The binder covers a largely helical surface of ParE, the toxin of an archaeal parDE type II toxin-antitoxin system. Aliphatic and aromatic side chains fill the middle of this surface, and charged ones line its edges.

Target sequence: MLLNIMYEIRSIPLFDDVFSKIIPLNKQDDFKRRILKLSENPYAGKPLGYKYLREIKLDKFRVYYMVFDKEVIVLLITVSDKKTQKKTIDFIKQNTHLFKEIVKNINNKGVM

Starting binder, 64 residues: MDAFEKIADFNFKSFKKYGSKDRRKRADIILQLAFIYSMADDDEEYEEAKKFVKELEKEFKKEQ

Folding the sequences together gives this model.
């Protein structure tokens, strides 16, 4: 028996830019639908050294995101292919403080 | 080289412009810079730019 808590899926400008550039136009709607499933199952992706940092594989691409349980948010960070996977993961791990700050500012006016 | 310096200078000025009043926009700027330089293949300017971004991150952290 699992609670079905719906996480809000949010993106940052980096994600929007990279997604639009590297994901083929004819796959973008399908990929968005598959990403939206994270709202119901945020921990479906593969952990990347931290429980809250995950990737899902969509065809040959990887979508990277962070799960914020307190804020009930999935933050979409960026996209890579296999060639750039390592550099992308390194970039994300070096900047976790910024992603946390972004989510903190989203939640400031909604926190009771 | 010259174009790189202009890009770095522009982004640094943008970071200062937003100051502490808009931490979200500053974080977005830092992330854009960090990503661009992380993806640059084998460019020696990449190393200096990466150091520059780390200095921006330190300044951003001190704003708490």
């Amino acid at each position: 028996m699992l609670l079905n808590i719906m996480y809000e899926i949010r993106s940052i400008p980096l994600f929007d830019d990279v997604f639009s550039k590297i994901i083929p136009l004819n796959k973008q709607d399908d990929f968005k639908r598959r990403i939206l499933k994270l709202s119901e199952n945020p921990y479906a992706g593969k952990p990347l050294g931290y429980k809250y940092l995950r990737e899902i594989k969509l065809d040959k691409f990887r979508v990277y995101y962070m799960v914020f349980d307190k804020e009930v948010i999935v933050l979409l960070i960026t996209v890579s292919d296999k060639k750039t996977q390592k550099k992308t993961i390194d970039f994300i791990k070096q900047n976790t403080h910024l992603f946390k700050e972004i989510v903190k500012n989203i939640n400031n006016k909604g926190v009771m | 080289m010259d174009a790189f310096e202009k890009i770095a200078d522009f982004n640094f000025k943008s970071f200062k412009k937003y100051g502490s009043k808009d931490r979200r926009k500053r974080a977005d700027i830092i992330l854009q810079l960090a990503f661009i330089y992380s993806m640059a293949d084998d460019d020696e300017e990449y190393e200096e730019a990466k150091k520059f971004v780390k200095e921006l991150e330190k300044e951003f952290k001190k704003e708490q």

The binder's second helix lies across target residues L14, V18, F91, L98, F99 and I102, with salt bridges from binder R23 to target E101 and from binder D41 to target K87. Every structure and outcome here is a computer prediction, with no measurement of binding behind it. Mutations are always in the binder, and each mutant is compared with the current lead, initially the starting design.

R26K+Y37A alters two second-helix residues that make no consistent contact with ParE. The pair is predicted to be beneficial and becomes the current lead. Neither new side chain engages the target, although binder M39 now rests against target T84. The contacts offer little explanation for the gain.

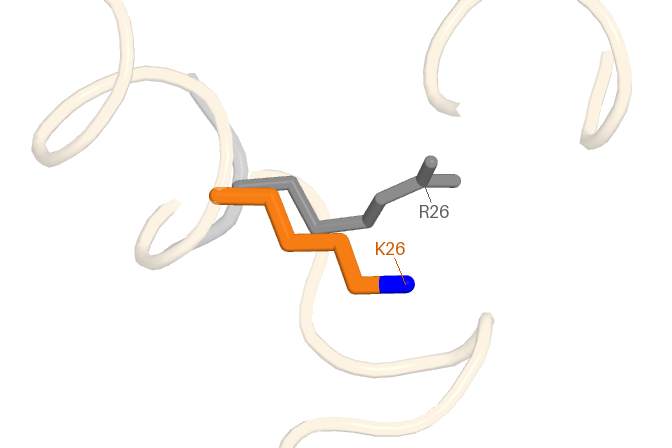
R26K, with no target residue near enough to draw; close-ups show old side chains in gray, new ones in orange and target residues in blue. Only one of the repeated predictions is pictured each time, with dashes for its possible hydrogen bonds; the description keeps to bonds found in a majority of the models.

L31N replaces a mid-helix leucine that nestles among target F91, N95, L98 and F99. The modelled interface deteriorates sharply, and the binder cannot be placed reliably. A polar amide probably pays to shed its water in this greasy site and finds little in return.

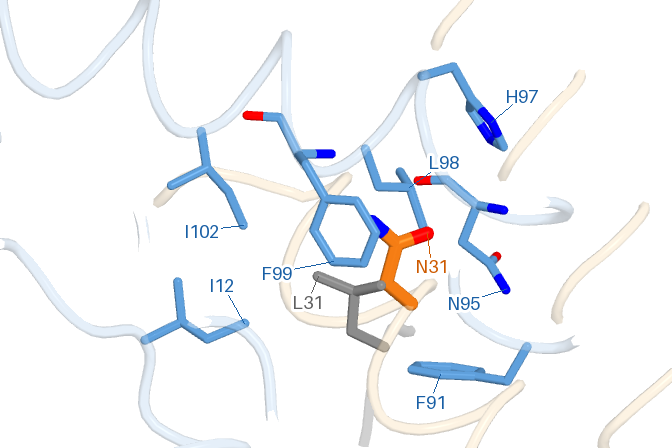
L31N superimposed on the lead's pose, among target F91, N95, L98 and F99.

L31A+A40F shortens the same leucine and enlarges a loop alanine that grazes target K87. The combination is predicted to be strongly deleterious, leaving no dependable binding geometry. Lost packing at 31, crowding at 40 or both could be responsible.

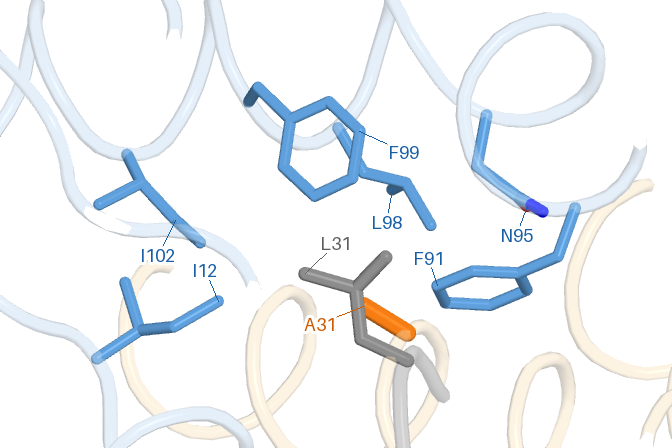
L31A superimposed on the lead's pose, near target F91, L98 and F99.

D22F+K25L puts hydrophobic side chains in place of two charged residues at the start of the second helix, neither in regular contact with the target. The modelled interface deteriorates markedly. The new residues find no partner, and binder F60 loses contact with target L98 and E101. The effect may be indirect, since an aspartate just before a helix often stabilizes its first turn.

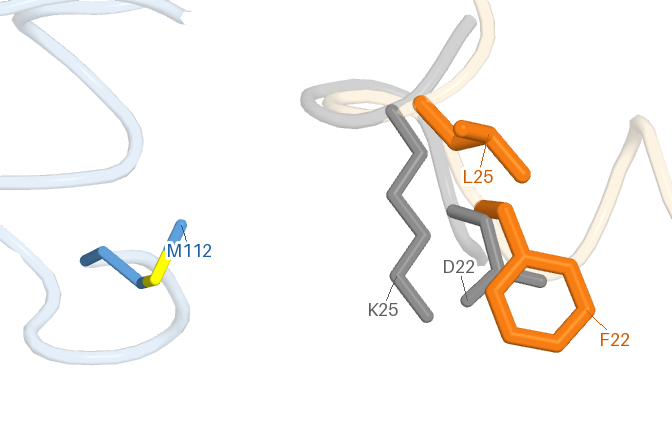
D22F+K25L, with target M112.

I30E+S38D changes an isoleucine lying against target L98 and a serine that brushes target K87 and F91. A large deterioration is predicted, with no trustworthy pose. Either carboxylate could be costly beside a nonpolar side chain, even with a lysine near position 38.

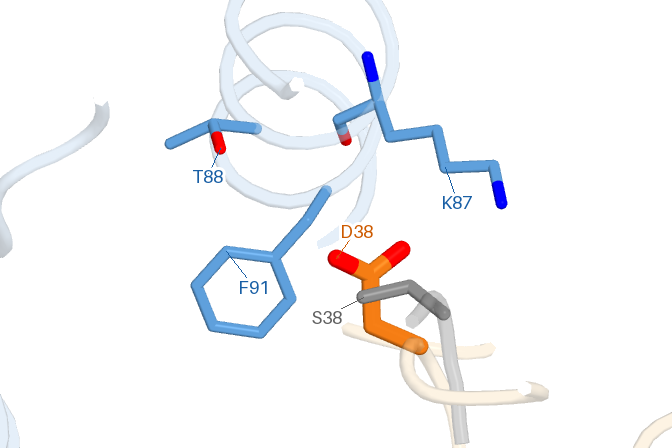
S38D superimposed on the lead's pose, beside target K87, T88 and F91.

In K25W+F60V, the lysine has no lasting target contact, while the third-helix phenylalanine leans on target L98 and E101. This mutant is predicted to be highly deleterious, and its position on ParE becomes uncertain. Valine may be too short to replace the ring, though the tryptophan could also be at fault.

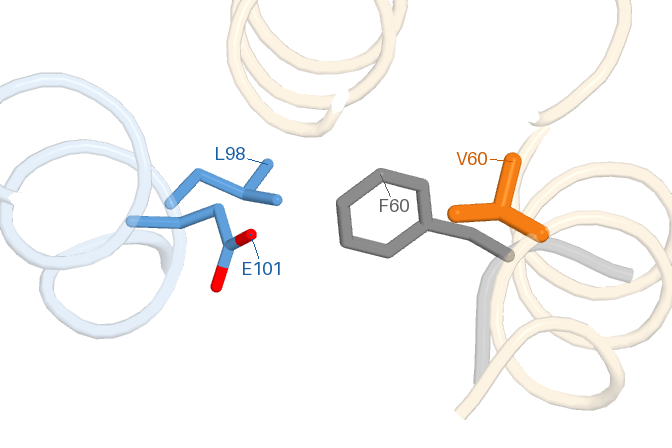
F60V superimposed on the lead's pose, with target L98 and E101.

D28E lengthens a second-helix aspartate that touches target P13. The modelled interface improves, and the mutation is carried forward. Glutamate keeps the proline contact and also reaches target I102. The extra methylene probably lets it span the two without changing charge, and glutamate is also better suited to a helix.

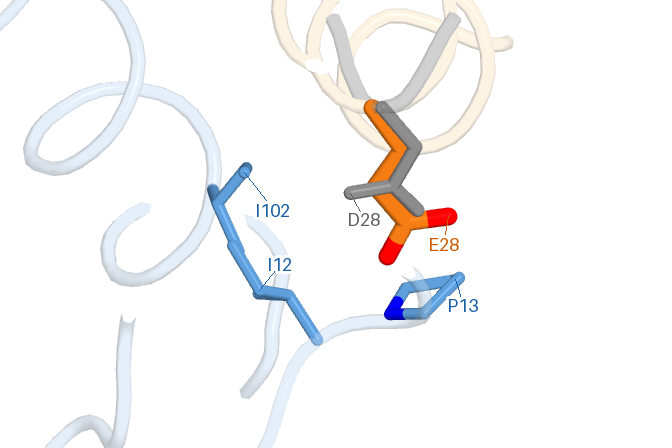
D28E with target I12, P13 and I102.

R23E+F35V reverses the charge of the arginine paired with target E101 and shrinks the phenylalanine seated among target L14, V18 and F91. The predicted effect is severely deleterious, and no convincing complex emerges. Repulsion from E101 and a hollow left by the ring are both plausible causes.

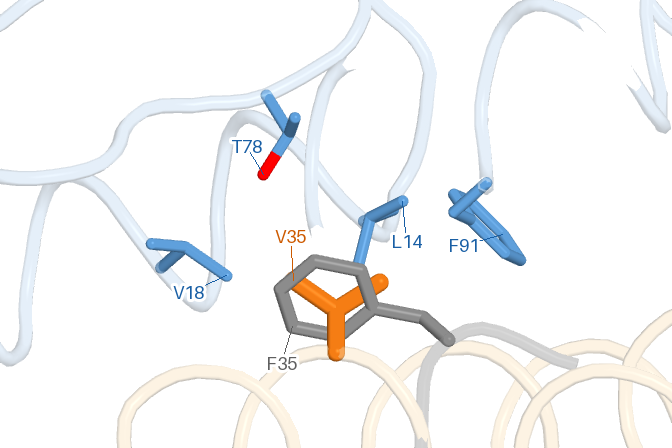
F35V with target L14, V18, T78 and F91.

A34L enlarges a second-helix alanine facing target F91. The modelled interface deteriorates, so the current lead stands. Leucine still touches F91, but binder L31 no longer does. The helix seems to pass so close to this ring that added bulk displaces neighboring packing.

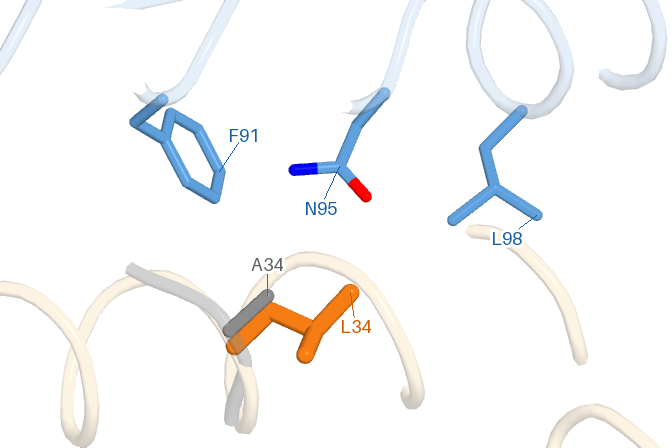
A34L beside target F91, N95 and L98.

E28L+I30N exchanges the glutamate spanning target P13 and I102 for leucine, and the isoleucine on target L98 for asparagine. The pair is predicted to be very deleterious, and the model settles on no reliable arrangement. As with I30E, a polar group replaces a hydrophobic partner of L98. That is a likely common cause, although neither mutation at 30 is tested alone.

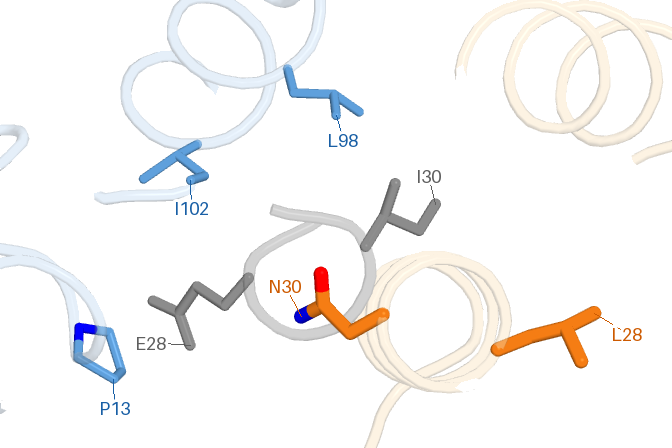
E28L+I30N superimposed on the lead's pose, with target P13, L98 and I102.

F35Y+S38A adds a hydroxyl to the ring among target L14, V18 and F91, and removes one from the serine against F91. The modelled interface improves, and both mutations enter the current lead. Each new residue keeps its predecessor's partners. Tyrosine preserves the aromatic packing, while alanine may suit both the helix and the face of F91 better than serine, but their contributions cannot be separated.

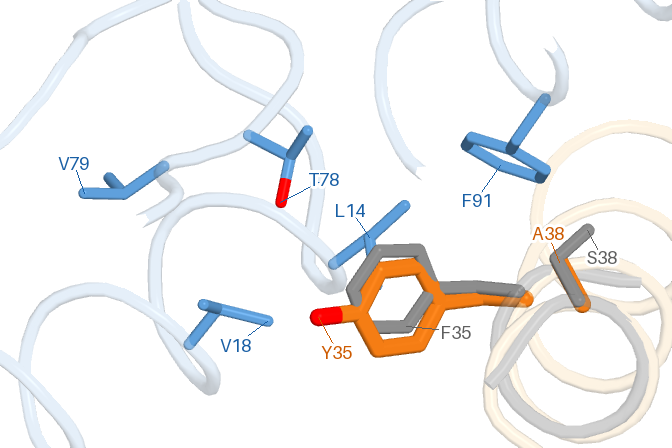
F35Y+S38A with target L14, V18, T78, V79 and F91.

R24Q+E28M replaces a second-helix arginine that lies along target I102 and I106, near the like charge of target R10, together with the glutamate on target P13 and I102. The mutant is predicted to be deleterious. Glutamine touches I102 and hydrogen-bonds to its backbone but misses I106, while methionine keeps the glutamate's partners. Binder A27 gains target E101, and binder R23 loses target N105. The new bond and the relief of repulsion apparently fail to offset what the original pair provides.

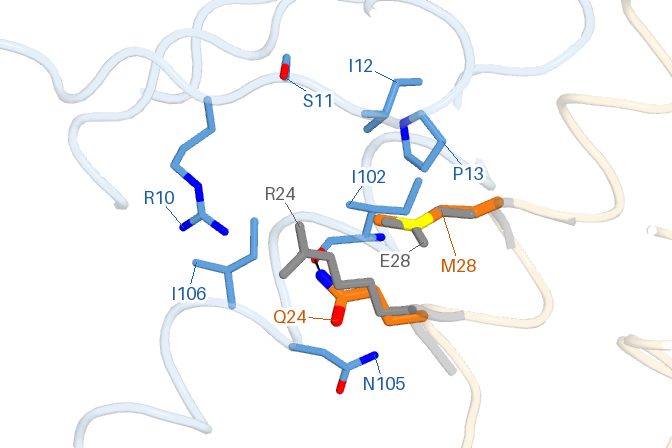
R24Q+E28M with target R10, P13, I102, N105 and I106.

A27L enlarges a second-helix alanine tucked against target L98 and I102. The modelled interface deteriorates substantially. Leucine touches E101 and I102 instead, and binder R23 loses both its salt bridge to E101 and its contact with target N105. Binder L31 reaches I102 and the binder's A40 backbone bonds to target K87, suggesting that the extra bulk levers the helix into a less favorable position.

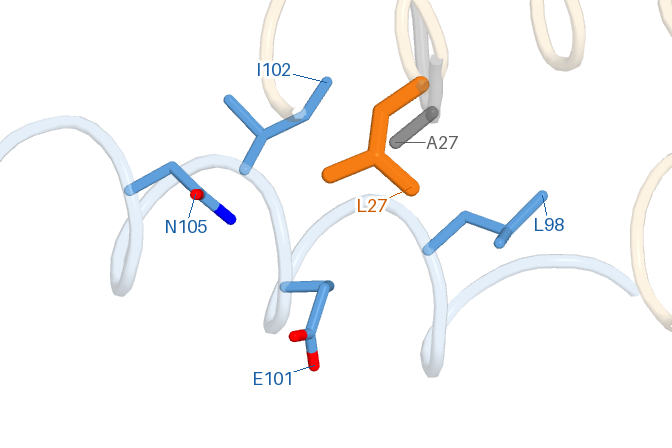
A27L among target L98, E101, I102 and N105.

A3P+N11L+Y18L changes two residues in the first helix and one in the following loop, none in sustained contact with ParE. Together they are predicted to be beneficial, and all are retained. The new residues also stay off the target, and binder R24 loses its contact with target I106. The contacts do not account for this gain, which might arise within the binder's own fold.

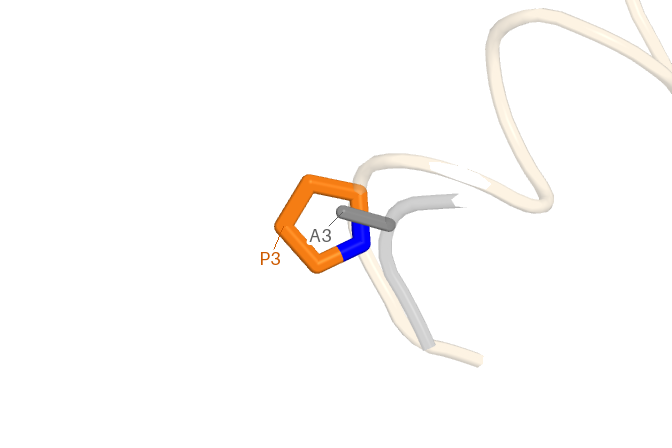
A3P, with no target residue near enough to draw.

L31A+Q32Y trims the leucine among target F91, N95, L98 and F99 and replaces a neighboring glutamine that only skims target P13 and D17. The modelled interface improves, making this mutant the current lead. Alanine keeps L98 and F99, while tyrosine lies against target P13, L14 and D17 and hydrogen-bonds to D17. Binder R24 regains target I106 and binder E28 adds target I12, although binder R23 packs less against target E101 and binder F60 leaves L98.

The tyrosine may compensate for the smaller residue at 31, or the alanine may let the helix settle closer. Given the earlier result with L31A+A40F, the effect of this alanine appears to depend on its context, or A40F caused that loss.

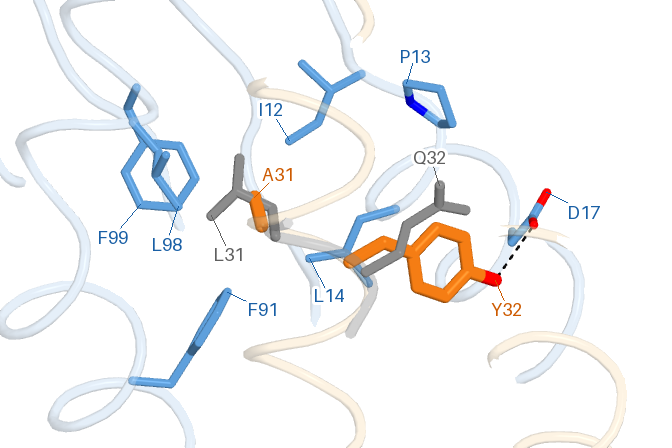
L31A+Q32Y with target P13, L14, D17, L98 and F99.

R24H substitutes a ring for the arginine running along target I102 and I106. It is predicted to be deleterious and is not kept. Histidine retains both partners and adds target N105, while binder A27 loses target E101. As with glutamine, a shorter and largely uncharged side chain may fit less well than arginine, though the contacts alone do not show why.

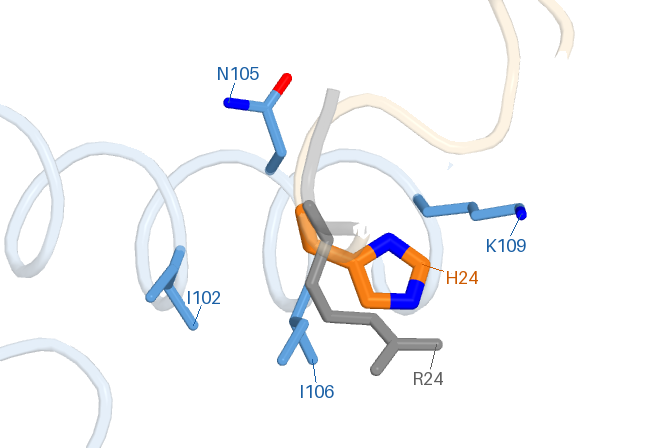
R24H with target I102, N105, I106 and K109.

The best design overall is the lead obtained with L31A+Q32Y, which also carries A3P, N11L, Y18L, R26K, D28E, F35Y, Y37A and S38A. Its interface is modelled with confidence and is predicted to be far better than that of the starting design.

Final binder: MDPFEKIADFLFKSFKKLGSKDRRKKAEIIAYLAYIAAMADDDEEYEEAKKFVKELEKEFKKEQ

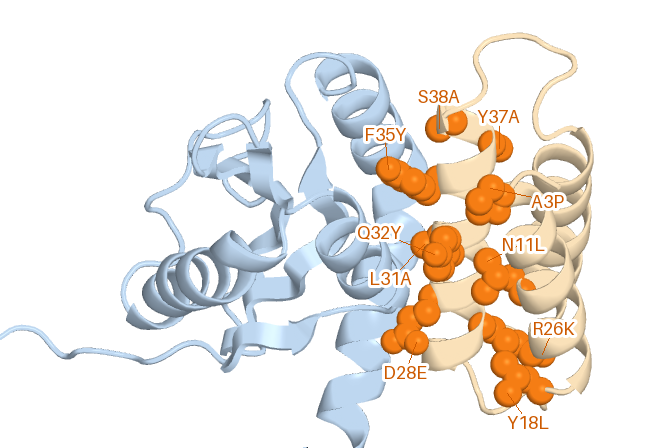
The final complex, with the target in pale blue, the binder in pale orange and side chains that differ from the start as orange spheres.

The predictions favor a binder whose second helix combines small side chains at close approaches with larger ones where ParE leaves room. Alanine suits binder positions 27, against target I102, and 34, against target F91, and leucine should be avoided at both. The preferred design also has alanine at 38, a nonpolar residue at 31 facing target L98 and F99, and isoleucine at 30 on L98. Aromatic rings fit at 35, among target L14, V18 and F91, and at 32, where tyrosine also bonds to target D17.

Around this core, the models prefer glutamate to aspartate at 28 and arginine at 24. They retain the salt bridges from binder R23 to target E101 and from binder D41 to target K87, along with the binder's F60 ring. Asparagine at 31 is disfavored. On the weaker evidence of paired mutations, so are polar residues at 30, acids at 23 or 38, valine at 35 or 60, and bulky hydrophobic residues at 22, 25 or 40.